An arginine on a loop, beside a largely hydrophobic helical surface, was the most distinctive residue of this site on the DUF982 domain-containing protein from Phyllobacteriaceae. The binder was an antibody Fv, numbered here sequentially along each chain. All structures and binding effects were computed, and would need to be confirmed by experiment.

Target sequence: MNRGYFSPPVTVALLIDRVGVYRNVLSAEEAARLLVGYWPKKGRAKRFAAMRACLEVGEGRADAKVARAAFIAAVHEAEIYVKD

Starting design: VH: QVQLVQSGGEVKKPGASVKVSCKASGYTSGLNIISWVRQAPGQGLEWMGWILAGSGITNYEQKFQGRVTMTTDTSTGTAYMELRSLTSDDTAVYYCARYIFIFSDTKGGMLLEVWGQGTTVTVSS VL: DIQLTQSPDSLAVSLGERATINCKSSQSLEDSDDLANYLAWYQQKPGQPPKLLIYWADTRASGVPDRFSGSGSGTDFTLTISSLQAEDVAVYYCQQDLEDPLTFGGGTKVDIK

In silico complex, binder last:
Amino acid sequence: MNRGYFSPPVTVALLIDRVGVYRNVLSAEEAARLLVGYWPKKGRAKRFAAMRACLEVGEGRADAKVARAAFIAAVHEAEIYVKD
Amino acid sequence: QVQLVQSGGEVKKPGASVKVSCKASGYTSGLNIISWVRQAPGQGLEWMGWILAGSGITNYEQKFQGRVTMTTDTSTGTAYMELRSLTSDDTAVYYCARYIFIFSDTKGGMLLEVWGQGTTVTVSS
Amino acid sequence: DIQLTQSPDSLAVSLGERATINCKSSQSLEDSDDLANYLAWYQQKPGQPPKLLIYWADTRASGVPDRFSGSGSGTDFTLTISSLQAEDVAVYYCQQDLEDPLTFGGGTKVDIK
């Protein structure tokens, strides 16, 4: 799978197993894992657009820069804190 | 343009295991998220679970927890579903299906659009 | 888990006449954030895998003829075939994708009378 490295990485605060953790998201591959497995139930449009973009990077059909932008949009939709 | 081609039918004895393969072909070999759905003779469709390709993240239907293992091989574009401790109740056609992602400005979801041809598994003594 | 109940179990309709299939959900399929209804309809012909017809309750998938339409909201949904054709003989399933586990209705067999 093409990892699709983000430049720069995106640091987000997520609730995983009821515990708040920071994740330094380094790639589209890692973003896809979070979007599918650990995403809050808040908003759908940007989440699924980001899932599509991230998985297309793994297929070699999308640029990691595009997936990064889509992921940030999904983060905002879900009201997830982004650390500068 | 994307096709899912499944392995051939199998006859198994009770207590055995079966492993069905599902290979993506066409304009992309990407699996994305693969769902497995089965259909017993004369019955409806039963969702078994899904797997995110490459990551190994799975979500299994409770009925199959402990008996099913879903895996992928991204280098070959192949998904696998293994069902253990077979009984006659497991006789069915097993389908793999690939999600597509749909979204607009306000809505989003994923749908089972691309289906494999099905693999018949017969469990008999 | 969300249960889907289809009615009728089978239906015989004359060529060119309307076929109506109902699906009832044990809980609302409306998403509270986007207000869309997360119900899909599939067609399955003998010996074939299911084929997607309708999603978001009322949106036709690409390549699906205009005679297929979906309607309803909340817990009550309908698939309508406005003028039944010979190639429409199949079993039809509703499916919810609001939450895991994905669940299907029991199916409605449509035959020509």

The arginine, target R44, initially lay against light Y38 and formed a salt bridge with light D31. Heavy F101, F103 and M110 in CDR-H3 covered target F48, while heavy I33, W50 and L52 gathered around target V36. Each variant was compared with the working design, the best one found up to that point.

## Variant 1: light Y38

Changing Y to N at light position 38, in CDR-L1, decreased predicted affinity. The tyrosine had rested against target R44, and with asparagine the complex could not be modelled reliably. An aromatic ring offers arginine a broad surface that a short amide probably could not replace. Tyrosine stayed.

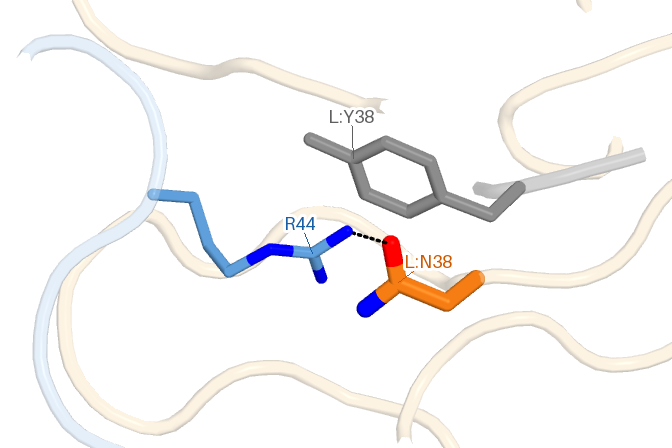
Y to N at light position 38 beside target R44, with the old side chain gray, the new one orange and the target blue. Only one of the repeated predictions is pictured each time, with dashes for its possible hydrogen bonds; the text counts only contacts that most of the models share.

## Variant 2: heavy I57

Substituting I to T at heavy position 57, in CDR-H2, left predicted binding about the same. Isoleucine had leaned on target R33, which the smaller threonine only grazed. Elsewhere, heavy Y27 left target R61 and the salt bridge from light D31 to target R44 disappeared. These contacts seemed to matter little, but nothing was gained and isoleucine remained.

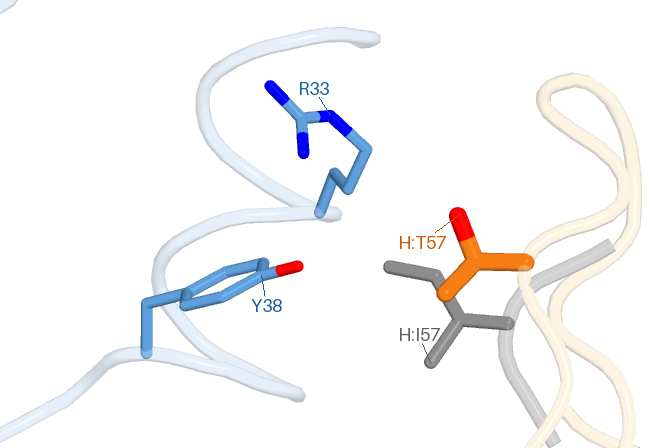
I to T at heavy position 57, with target R33 and Y38.

## Variant 3: heavy G54

The calculation was indifferent to G to L at heavy position 54, in CDR-H2. Glycine had scarcely reached target M1, whereas leucine lay against target M1, E29 and L55, and heavy T74 also met that methionine. However, heavy Y27 lost target R61, and heavy R98 lost its salt bridge to target E59. Gains and losses may have cancelled, and leucine was not adopted.

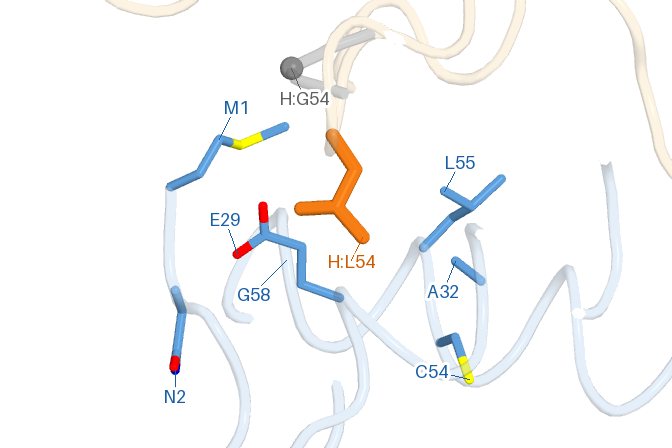
G to L at heavy position 54, with target M1, N2, E29, A32, C54, L55 and G58.

## Variant 4: heavy Y27

With Y to R at heavy position 27, in CDR-H1, predicted affinity held steady. Tyrosine had touched target R61, but arginine found no lasting partner, and the salt bridge from light D31 to target R44 was also lost. The tyrosine's contact appeared dispensable. The working design was unchanged.

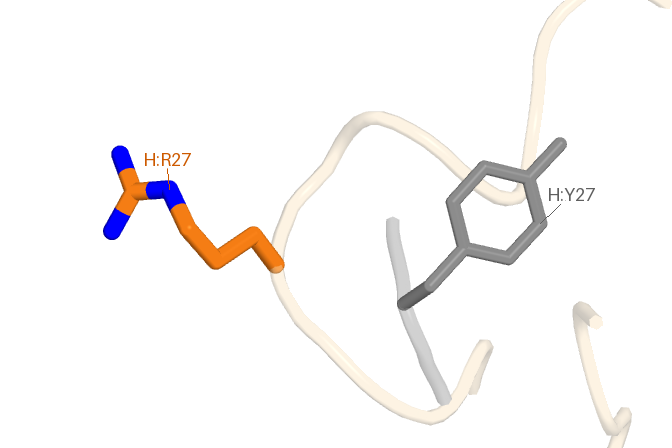
Y to R at heavy position 27, with the old binder laid onto the new pose and no target residue near enough to draw.

## Variant 5: heavy M110

Changing M to Y at heavy position 110, in CDR-H3, was predicted to weaken binding greatly. Methionine had fitted against target F48, and the tyrosine variant had no dependable pose. A flexible side chain can mould itself around a phenyl ring, whereas a rigid, bulkier one may have crowded this spot. Methionine was retained.

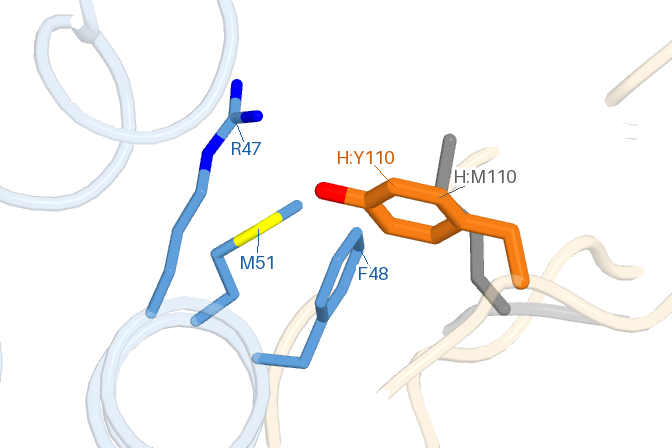
M to Y at heavy position 110, laid onto the earlier design's pose, with target R47, F48 and M51.

## Variant 6: heavy I33

The substitution I to W at heavy position 33, in CDR-H1, was disfavored by the calculation. Isoleucine had made a hydrophobic contact with target V36, while tryptophan left the binding arrangement uncertain. With heavy W50 and L52 already against that valine, there may have been too little room for an indole ring. Isoleucine stayed.

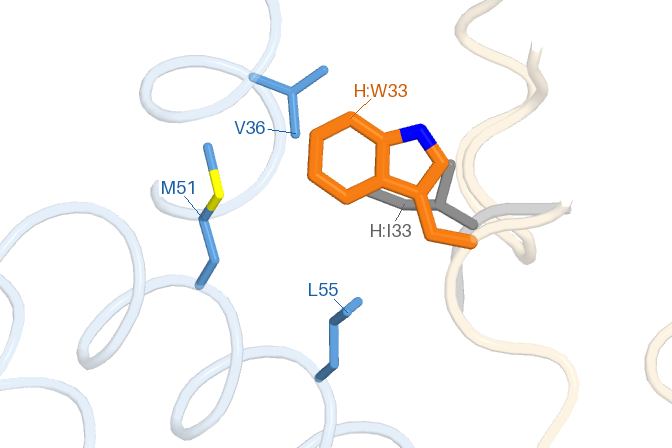
I to W at heavy position 33, with target V36, M51 and L55.

## Variant 7: heavy G30

Predicted binding was essentially unchanged by G to A at heavy position 30, in CDR-H1. Glycine had only brushed target E59, and alanine settled against it. A methyl group beside a charged residue probably buried too little surface to matter, and it was not carried forward.

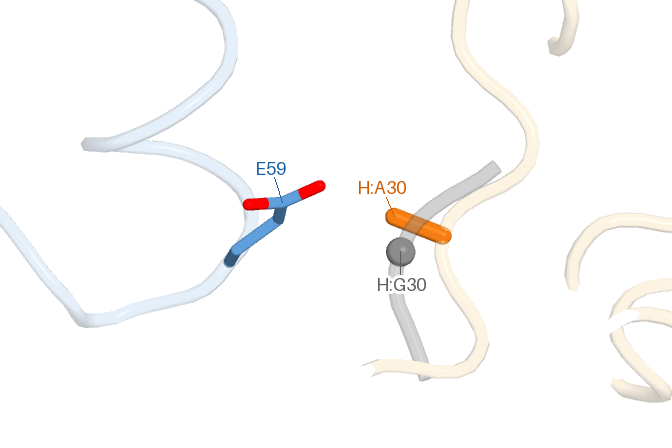
G to A at heavy position 30, with target E59.

## Variant 8: heavy N32

Changing N to Y at heavy position 32, in CDR-H1, made no clear difference to predicted affinity. Asparagine had lain against target L55. Tyrosine made no persistent contact, but the binder shifted and heavy L31 took over that leucine.

Light D33 also approached the like-charged target E77, while contacts were lost between heavy Y27 and target R61, heavy F101 and target R52, and light D31 and target R44. The rearrangement brought no net benefit, so asparagine remained.

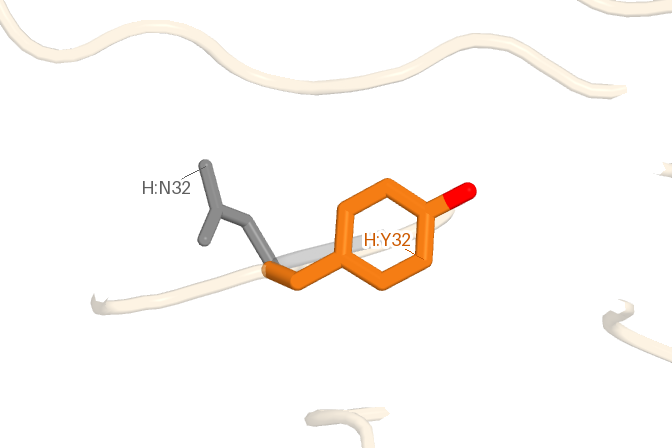
N to Y at heavy position 32, with the old binder laid onto the new pose and no target residue close enough to show.

## Variant 9: heavy K107

Predicted affinity increased with K to N at heavy position 107, in CDR-H3. Lysine had only skimmed target A45 and asparagine had no regular partner, so local contacts did not explain the gain.

The pose moved, however. Heavy L31 met target A32, heavy I57 met target Y38, and heavy F103 reached target L55. Heavy Y27, N32 and S55 gave up target R61, L55 and R33, respectively. Removing a positive charge near an arginine-rich surface may have allowed a better seating. This became the working design.

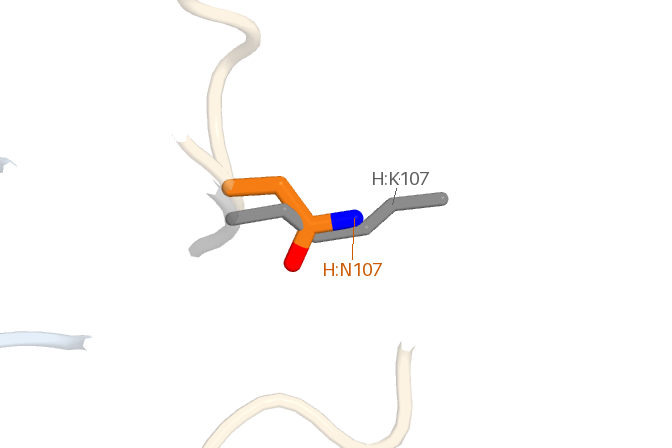
K to N at heavy position 107, with the old binder laid onto the new pose and no target residue within drawing range.

## Variant 10: heavy F103

After F to Q at heavy position 103, in CDR-H3, predicted binding was much weaker. The phenyl ring had spanned target F48, M51, R52 and L55, and with glutamine no trustworthy pose emerged. A polar amide is a poor match for such a greasy helical face, which suggested that the ring served as an anchor. Phenylalanine was kept.

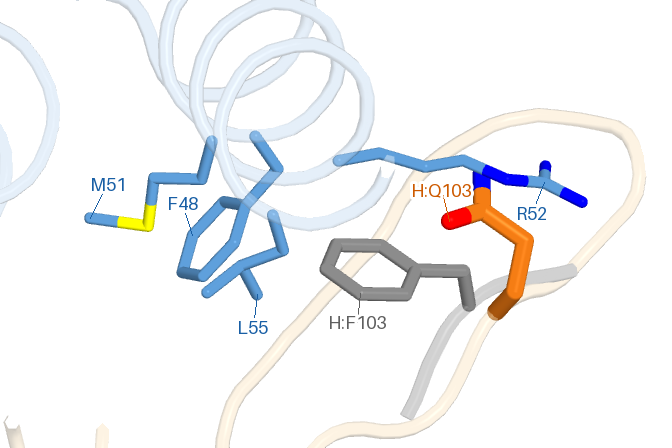
F to Q at heavy position 103, laid onto the earlier design's pose, with target F48, M51, R52 and L55.

## Variant 11: light D34

The substitution D to R at light position 34, in CDR-L1, was neither favored nor disfavored. Aspartate had been in marginal contact with target R44, and arginine lay against target A45 instead. Tolerance of a charge reversal suggested that this position was peripheral. Aspartate remained.

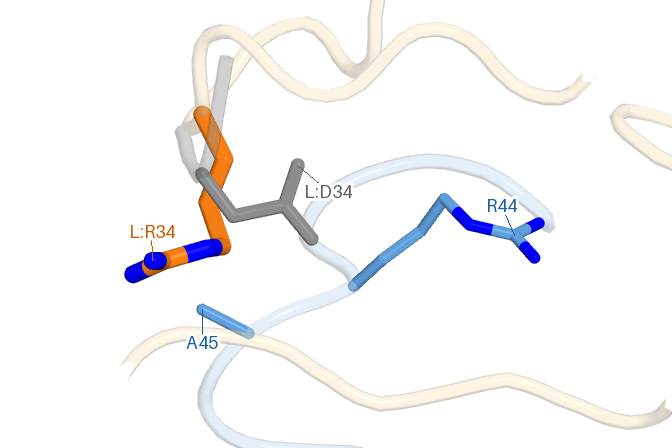
D to R at light position 34, with target R44 and A45.

## Variant 12: heavy G30

Changing G to Y at heavy position 30 was predicted to strengthen binding. In the current pose, glycine had only grazed target M1 and L55. Tyrosine nestled between the target's N-terminal M1, N2 and R3 and its helical A28, E29, A32, C54, L55 and G58, and hydrogen-bonded to the backbone of target N2 and R3.

A large ring with a polar tip apparently suited this pocket, offering reach and hydrogen bonding that the earlier alanine lacked. Although light E99 lost contact with target K41, the variant became the working design.

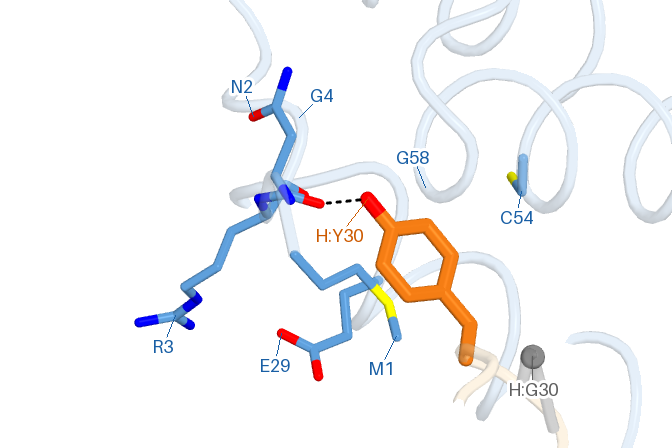
G to Y at heavy position 30, with target M1, N2, R3, G4, E29, C54 and G58.

## Variant 13: heavy I33

With I to V at heavy position 33, predicted affinity decreased. The shorter valine hardly reached target V36, which isoleucine had contacted well. Heavy F101 gained that valine but lost target L55, heavy F103 picked up target M51, and the backbone hydrogen bond from heavy G108 to target R44 disappeared. Taken with the tryptophan result, this suggested a narrow size preference. Isoleucine again stayed.

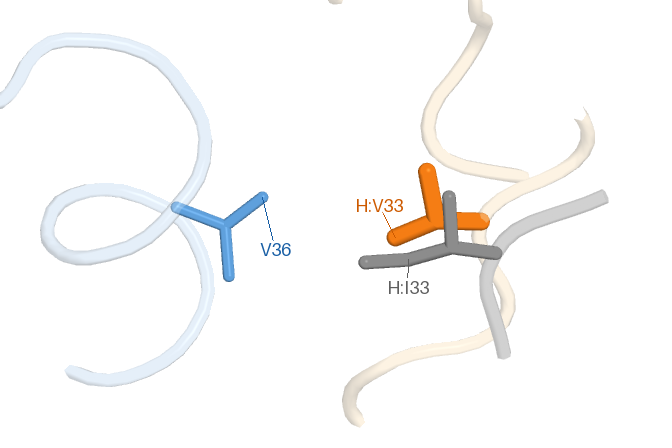
I to V at heavy position 33, with target V36.

## Variant 14: heavy G109

The calculation favored G to S at heavy position 109, in CDR-H3. Both residues made only glancing contact with target R44 and F48, so the benefit appeared indirect. Heavy F103 gained contact with target M51, and the backbone of light L98 formed a hydrogen bond with target R44. Serine is less flexible than glycine and may have steadied the loop. It joined the working design.

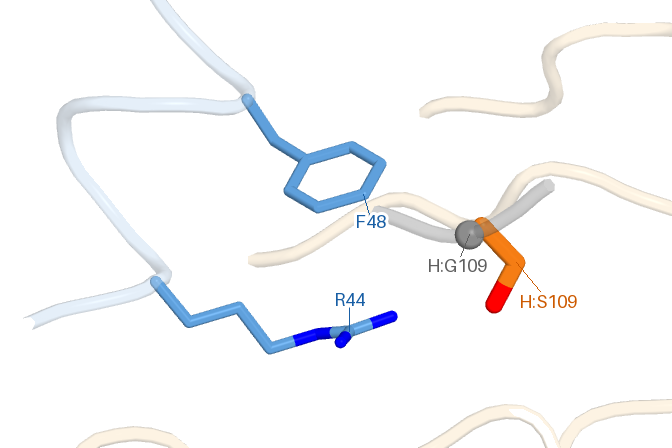
G to S at heavy position 109, with target R44 and F48.

## Variant 15: heavy S29

Predicted binding stayed level after S to G at heavy position 29, in CDR-H1. Serine had brushed target M1 and L55, and glycine brushed only the methionine. Heavy I57 gained target R33 and G37, and heavy F101 gained target V36, without evident benefit. The serine side chain seemed to contribute little, but was left in place.

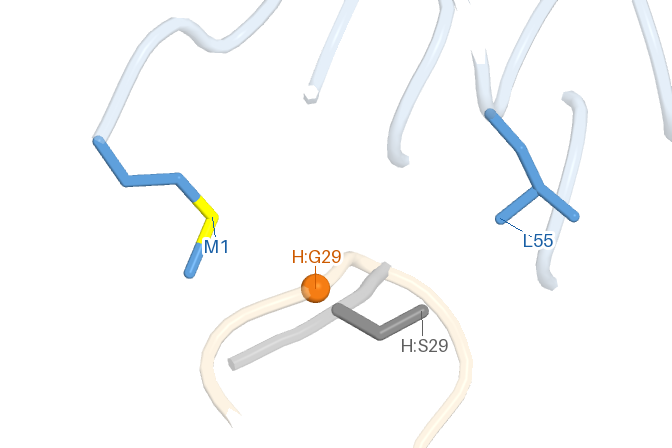
S to G at heavy position 29, with target M1 and L55.

## Variant 16: heavy Y30

Changing Y to G at heavy position 30 was predicted to weaken binding. The pocket contacts and the hydrogen bonds to target N2 and R3 vanished, leaving a faint touch on target M1. Heavy S55 also lost target R33. New contacts from heavy I57 to target G37 and heavy F101 to target V36 did not compensate. This reversal supported a direct role for the tyrosine, which was retained.

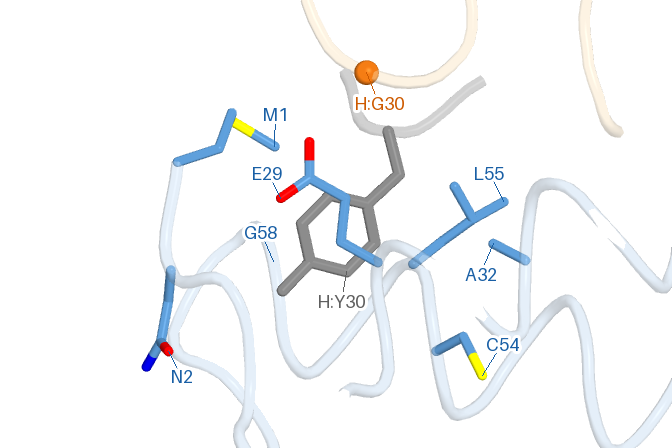
Y to G at heavy position 30, with target M1, N2, E29, A32, C54, L55 and G58.

## Variant 17: light D31

The substitution D to G at light position 31, in CDR-L1, had no appreciable effect on predicted affinity. Aspartate had rested against target R44, and glycine did not hold that contact. The arginine also lost its hydrogen bond with light Y38, but gained a salt bridge with light D97 and both packing and a hydrogen bond with heavy N107. These new partners plausibly made up the difference. Aspartate stayed.

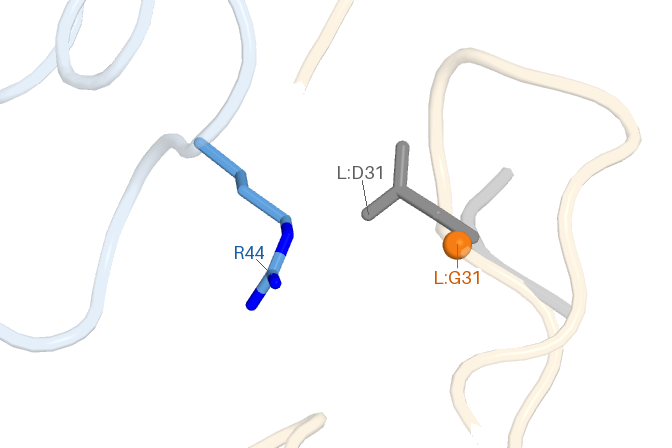
D to G at light position 31, with target R44.

## The resulting design

The best design was variant 14, which carried three heavy-chain substitutions: K to N at position 107, G to Y at position 30 and G to S at position 109. Its predicted binding was much stronger than that of the starting design, and its interface was modelled with confidence.

Final design: VH: QVQLVQSGGEVKKPGASVKVSCKASGYTSYLNIISWVRQAPGQGLEWMGWILAGSGITNYEQKFQGRVTMTTDTSTGTAYMELRSLTSDDTAVYYCARYIFIFSDTNGSMLLEVWGQGTTVTVSS VL: DIQLTQSPDSLAVSLGERATINCKSSQSLEDSDDLANYLAWYQQKPGQPPKLLIYWADTRASGVPDRFSGSGSGTDFTLTISSLQAEDVAVYYCQQDLEDPLTFGGGTKVDIK

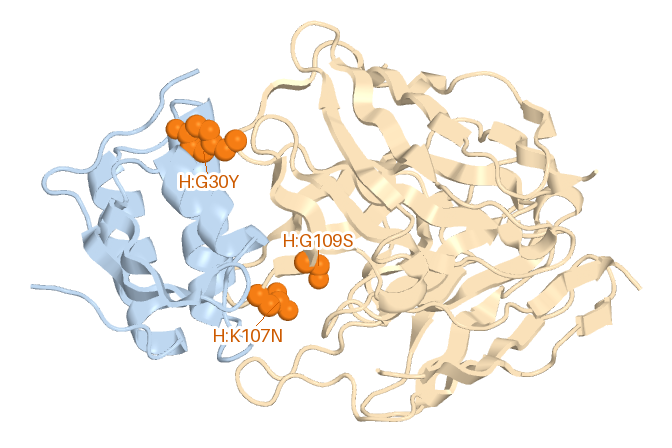
The whole final complex, with the target pale blue, the binder pale orange and side chains that differ from the start as orange spheres.

## What the target wanted

The predictions favored hydrophobic coverage of the helical face formed by target F48, M51, R52 and L55. This called for an aromatic ring at heavy 103 and a flexible methionine at heavy 110, alongside heavy F101, which was not varied. Target V36 was best served by a medium-sized isoleucine at heavy 33. The pocket beside the target's N-terminus favored tyrosine at heavy 30, able both to fill space and to hydrogen-bond to backbone.

At target R44, the calculations preferred tyrosine at light 38, with backbone hydrogen bonds from heavy G108 and light D97 and L98 completing the surroundings. The aspartates at light 31 and 34 were individually replaceable. Within CDR-H3, neutral asparagine at heavy 107 and serine at heavy 109 were favored, probably through how they positioned the binder.

The changes to avoid, by these predictions, were a polar amide in place of the ring at heavy 103 or light 38, a bulky ring at heavy 110, a larger or smaller side chain at heavy 33, and an empty pocket at heavy 30.